# Tuning a minibinder against a strand of topoisomerase II

The target, a sequence from a gammaproteobacterial topoisomerase II: MSQRIVVDIHLSAEEYLRYYRGEIKLVQATSVDGRRVRFPANVLQHVIGHDGIHGRYAIEFDGDGRFQSIKRVD

The starting design, a 94-residue minibinder: MRVKKEDVEIGKVYLMRILVGKMQLFSAVVPKKKAIINGKEAGKFRNANDDPKKPKYFYHILDDIELYEVDADEIDENGKADIENLKAFKELTQ

A model of the two together, with the target as the first chain:
Amino acid sequence: MSQRIVVDIHLSAEEYLRYYRGEIKLVQATSVDGRRVRFPANVLQHVIGHDGIHGRYAIEFDGDGRFQSIKRVD
Amino acid sequence: MRVKKEDVEIGKVYLMRILVGKMQLFSAVVPKKKAIINGKEAGKFRNANDDPKKPKYFYHILDDIELYEVDADEIDENGKADIENLKAFKELTQ
């Protein structure tokens, strides 16, 4: 059974380039429902754009806690 | 225990935290040298968990990051640290 969390992410392109070089390994964020959630920093590679990452995203994990997908939602 | 910038030791493993908005960003890092960038104290770091034969280096202004001590028994024989099991990480994320 998968778990789904929704987070707001606002990360400039400059901040992302800093992390894209492999220096950051783990992110902790607060979901829109107030839960603290952790995910590997490489998850962000799936949603980075030229202007960074700005929006609300749904992240899905499988029953073992492994990342499955991240998608922008409205 | 959070380390003051003047107490940072070259070659020692630390937990690095960077706060970006409502996110906390973590890495295990090893300072390689101290530097001055734009008149501010800075450090050159590598990731402790990367292959030491192929290090990637990065700089941070020391006032822009937090560094926390990692106990010697939390560092494995290859110099690596499991971030989620570090005492400092657990205290910061509880």

The site centred on target strand K25–A29, which paired with the binder's second strand. On the target, it also took in a helix bearing E15, R18 and Y19, the loop Y20–I24, and strand residues including I9, L11, R36 and R38. All structures and binding changes described here were computed, with none measured in the lab. Each trial made swaps in the template, the best binder up to that point.

## Trial 1: F26K/S27L

F26K/S27L sharply decreased predicted affinity. Binder F26 had paired with the backbone of target K25 and L26, while binder S27 hydrogen-bonded to the backbone of target E23. The variant could not be placed reliably, so its contacts are unknown, although leucine lacks serine's hydrogen-bonding hydroxyl.

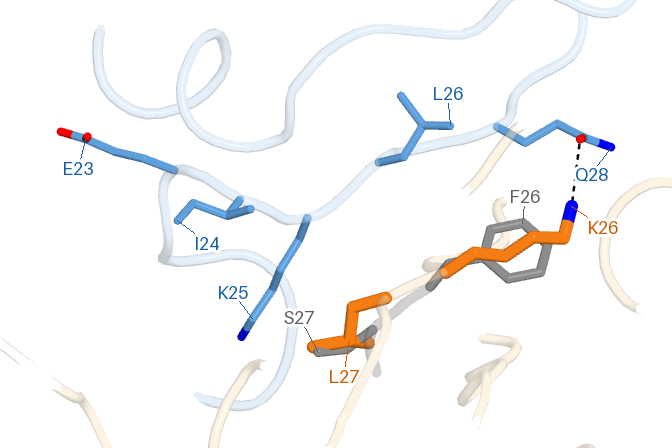
F26K/S27L near target E23–L26 and Q28, with old side chains gray, new ones orange and target residues blue. Each close-up shows one of several predicted models, with close polar atoms joined by dashes; the text follows the consensus of the predictions, so the two can differ.

## Trial 2: Q24R/F26A

With Q24R/F26A, the modelled interaction became weaker. Both positions kept their backbone bonds to the target strand, but the binder's tail lost T93's packing on target Q28 and Q94's bond to target R36. Strand pairing alone was evidently not enough to preserve the interface.

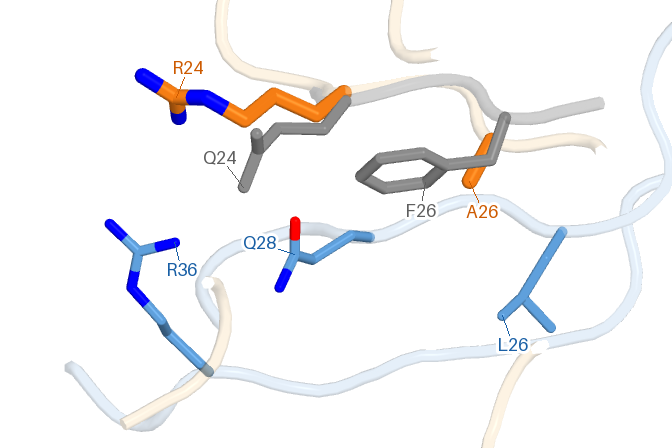
Q24R/F26A beside target L26, Q28 and R36.

## Trial 3: L25M/F89Q

L25M/F89Q left predicted affinity about the same, and the template stayed. Binder M25 kept target I24 but exchanged Y19 and V27 for L11. In the binder's helix, Q89 still lay against target L26 and now hydrogen-bonded to R38, perhaps offsetting binder E84's lost salt bridge to that arginine.

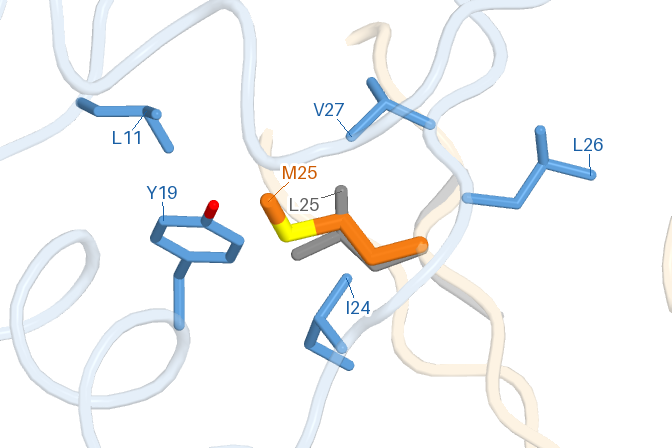
L25M among target L11, Y19, I24 and V27.

## Trial 4: V20F/L25M/E84K

Predicted affinity decreased with V20F/L25M/E84K. The bulkier binder F20 touched target L11 and E15 instead of L11 and Y19, binder M25 let go of target V27, and reversing the charge at binder position 84 removed the salt bridge to target R38. The loss cannot be assigned to one swap.

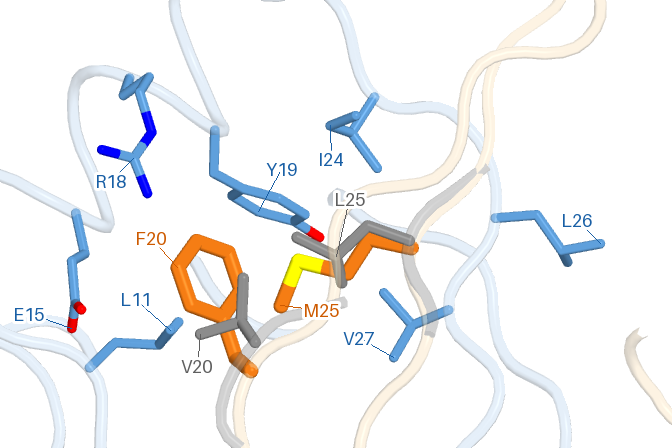
V20F/L25M near target L11, E15, Y19 and V27.

## Trial 5: Q24N/K56E

Q24N/K56E made no appreciable difference to the modelled interaction and was not kept. Binder N24 still paired with target Q28 through the backbone, a bond that needs no particular side chain. Binder K56 had only grazed target R21, so little was lost when E56 made no lasting contact.

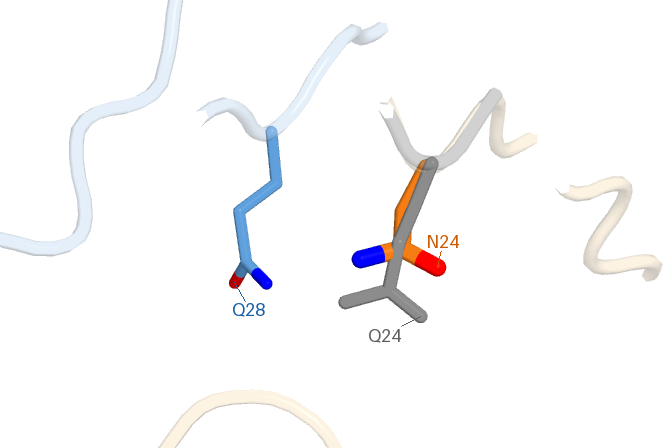
Q24N opposite target Q28.

## Trial 6: Y57M/F58L

The pair Y57M/F58L weakened the modelled interaction. Binder position 57 stayed clear of the target, and L58 rested on target E23 as F58 had. A flat ring may cover that glutamate's carbon chain better, but the contacts offered no clear explanation.

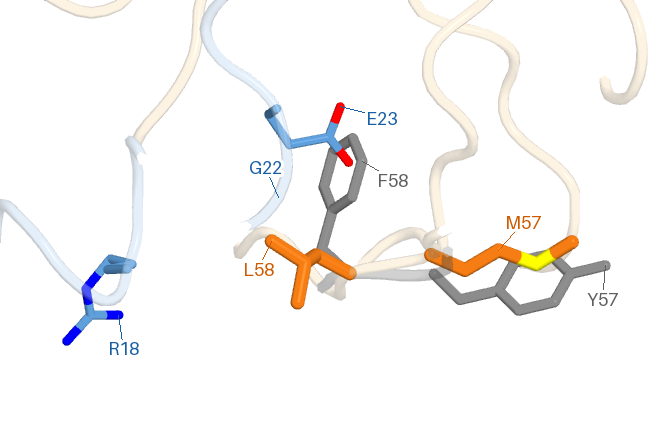
Y57M/F58L near target R18, G22 and E23.

## Trial 7: L25H/F58Y

L25H/F58Y lowered predicted affinity. Both swaps added hydrogen bonds, from binder H25 to target Y20 and from binder Y58 to the backbone of target E23, but H25 lost leucine's contact with target Y19. Polar groups must shed water to enter an interface, and the new bonds may not have repaid that cost.

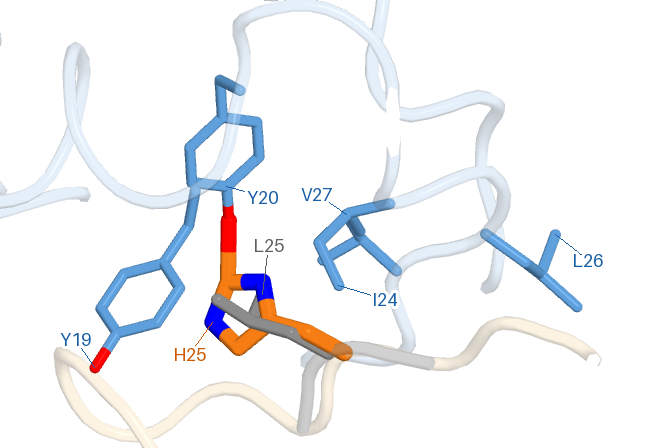
L25H among target Y19, Y20, I24 and V27.

## Trial 8: I18V/N47D/E84K

Predicted affinity held roughly steady with I18V/N47D/E84K, leaving the template in place. Binder V18 settled against target Y19, and binder D47 traded a bond to the backbone of target E23 for a salt bridge with K25. Binder K84 again gave up the bridge to target R38, which therefore seemed dispensable in this combination.

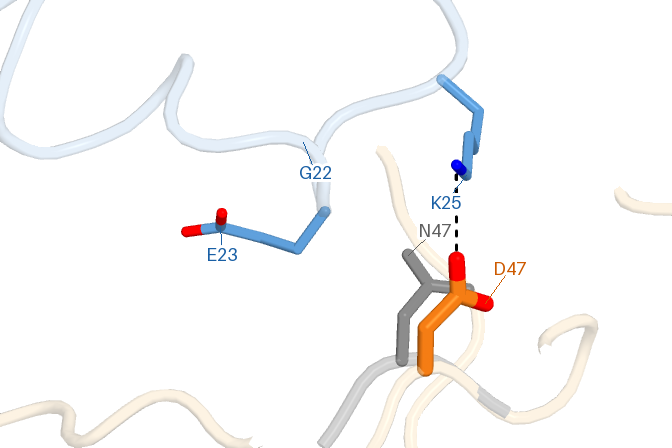
N47D beside target G22, E23 and K25.

## Trial 9: K56R/F58I/E84W

K56R/F58I/E84W made the modelled interaction much weaker. Binder R56 bonded to the backbone of target R21, and binder W84 lay against target L26 and R38 without the salt bridge. Binder I58 still touched target E23, but nearby binder H60 lost its hydrogen bond to that residue, suggesting a poorer fit around the target loop.

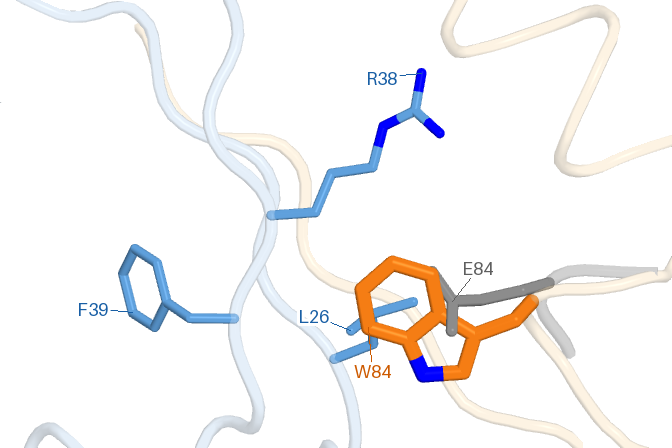
E84W against target L26, R38 and F39.

## Trial 10: D51S/H60N

D51S/H60N increased predicted affinity, and this variant became the template. Binder H60 had touched target R18 and E23 but hydrogen-bonded only to E23, whereas N60 bonded to both. An amide suits such a pair because it can accept from arginine and donate to glutamate. Binder M16, I18 and V20 also gained contacts with target E23, R18 and E15, respectively. Binder position 51 made no lasting contact, though its share in the gain was not tested separately.

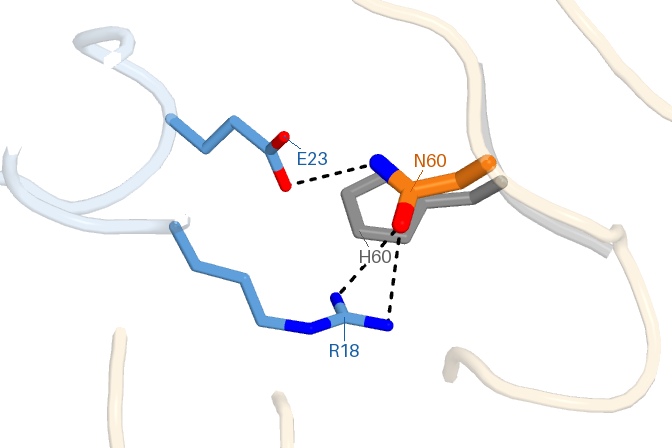
H60N with target R18 and E23.

## Trial 11: R2K/V20N/M23F

Predicted affinity fell steeply with R2K/V20N/M23F. In the template, binder R2 was clear of the target, V20 touched target L11 and E15, and binder M23 sat among target I9, L11 and A29. No dependable bound arrangement emerged for the variant, so contacts could not explain the fall.

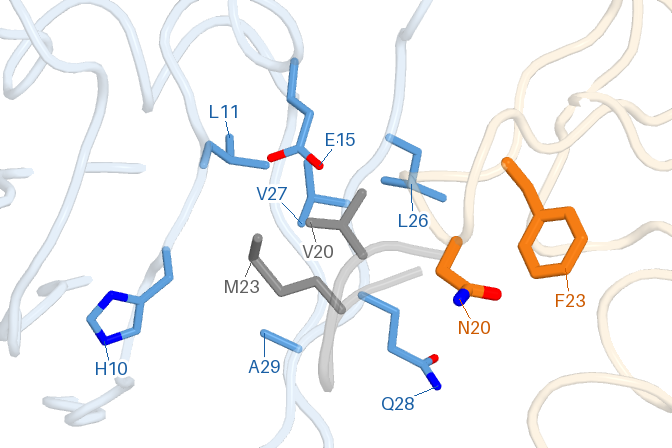
V20N/M23F laid onto the template's pose, near target L11, E15, V27 and A29.

## Trial 12: L25F/I65V/Q94I

L25F/I65V/Q94I greatly weakened the modelled interaction. Binder F25 added target L11 to its contacts with I24 and V27, binder V65 still only brushed target R18, and binder I94 kept the backbone bond to target R36. Binder M16 slipped off target E23. The ring might have crowded its neighbours, but these small changes did not explain so large a drop.

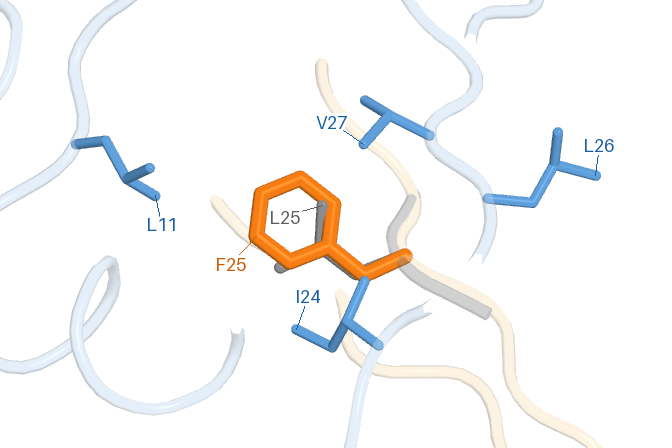
L25F among target L11, I24 and V27.

## Trial 13: I18K/K22M/F89I

I18K/K22M/F89I brought a decrease in predicted affinity. Binder M22 gained backbone pairing and packing with target T30, but binder K18 put a positive charge near target R18, where isoleucine had packed. Binder I89 also lost phenylalanine's contact with target R38. Repulsion plausibly contributed to the loss.

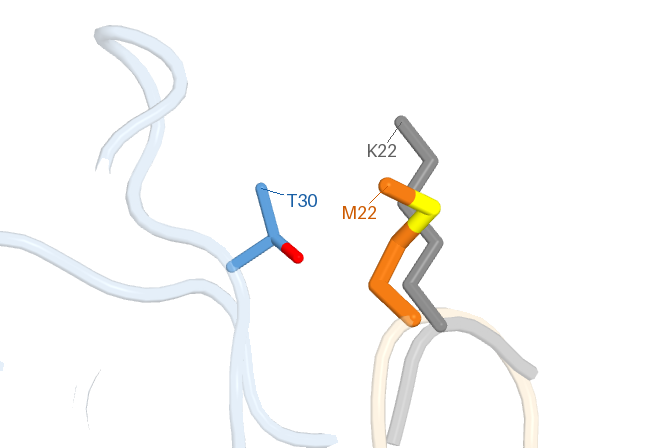
K22M beside target T30.

## Trial 14: V20N/M23F

With V20N/M23F, the modelled interaction was far weaker. As in trial 11, the variant had no reliable placement to compare with the template's packing around target L11. These two swaps were thus enough to produce that result without R2K.

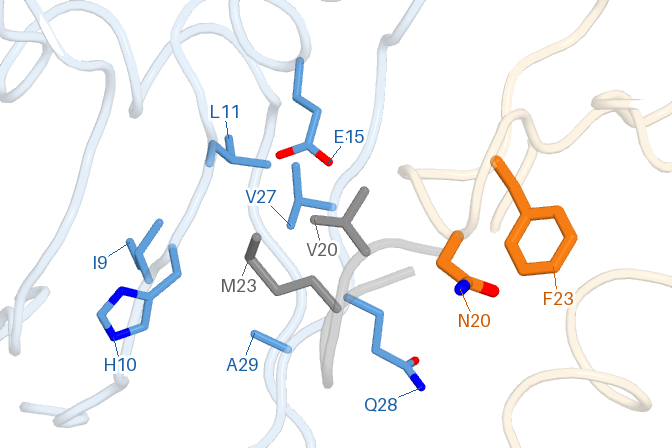
V20N/M23F laid onto the template's pose, near target I9, L11, E15 and A29.

## Trial 15: M23F/G43V

Predicted affinity went down with M23F/G43V. Binder F23 touched the same target residues as methionine, I9, L11 and A29, so its larger side chain won no new partners. Position 43, on the binder's third strand, remained away from the target, and binder M16 lost its contact with target E23.

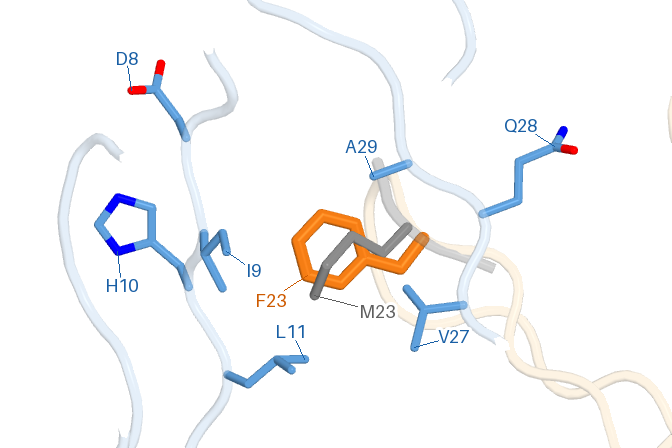
M23F near target I9, L11, V27 and A29.

## Trial 16: F26K/N47S/F58H

F26K/N47S/F58H caused a large decrease in predicted affinity. Binder K26 kept the strand pairing and bonded to target Q28, while binder H58 bonded to the backbone of target R21. However, the shorter binder S47 only skimmed target K25, and binder N60 lost its bond to target R18. New polar contacts apparently failed to replace the established ones.

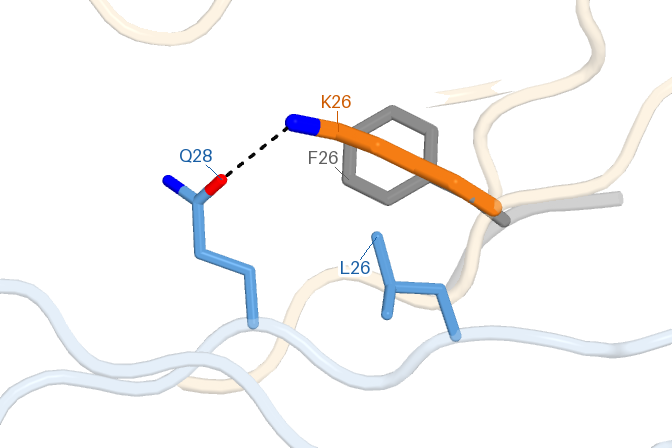
F26K beside target L26 and Q28.

## Trial 17: V20N/M23F/G43V

V20N/M23F/G43V made the modelled interaction much stronger and became the template. Binder N20 replaced valine's packing with a hydrogen bond to target E15. Binder F23 left target L11 and nestled among I9, V27, A29 and F39, a nonpolar patch well suited to a ring. Binder L25 also reached target Y20, and binder S27 bonded to the backbone of target K25.

The swaps depended on one another, since omitting G43V (trial 14) or V20N (trial 15) turned the gain into a loss. Binder V43 made no lasting target contact. Valine favors strands more than glycine does, so it may have helped by steadying the binder's sheet.

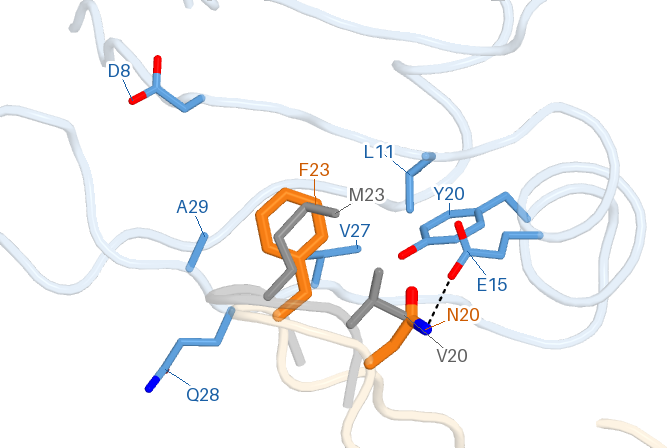
V20N/M23F near target L11, E15, V27 and A29.

## The final design

The best design overall came from trial 17 and carried V20N/M23F/G43V/D51S/H60N. Its interface was modelled with confidence, and its predicted affinity was far above that of the starting design.

Its sequence: MRVKKEDVEIGKVYLMRILNGKFQLFSAVVPKKKAIINGKEAVKFRNANDSPKKPKYFYNILDDIELYEVDADEIDENGKADIENLKAFKELTQ

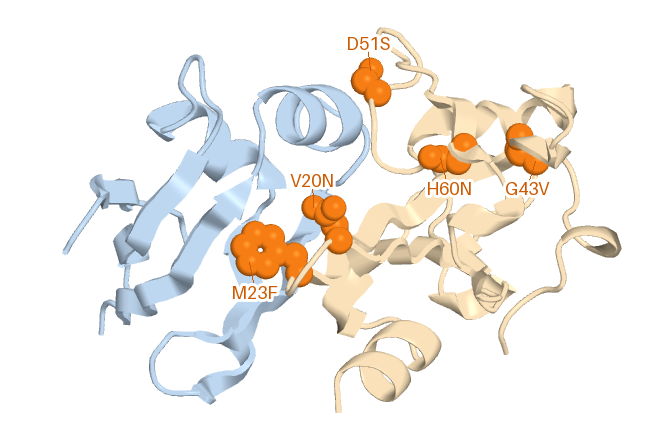
The final complex, with the target pale blue, the binder pale orange and side chains that differ from the start as orange spheres.

## What this target wants from a binder

The predictions favored a strand paired through binder positions 24 and 26 with target K25–Q28, flanked by nonpolar packing. Binder F23 covered target I9, V27, A29 and F39, and binder L25 covered target Y19, Y20, I24 and V27. Phenylalanine at 23 paid off only in the company of N20 and the noncontacting V43.

Around the target's helix and loop, the predictions favored small polar side chains: binder N20 for target E15, N60 for target R18 and E23, and S27 for the loop backbone. Binder N47 and D50 attended target K25. Binder E84 and F89 met target L26 and R38, though variants with lysine at 84 or glutamine at 89 could break even.

Every variant that replaced binder F26 or F58, put a ring at 25, or placed lysine at 18 near target R18 had lower predicted affinity. Each carried other swaps too, so these are changes to treat with caution rather than isolated causes. Extra hydrogen bonds alone did not ensure a stronger modelled interaction, and swaps that lost ground in one combination could gain it in another.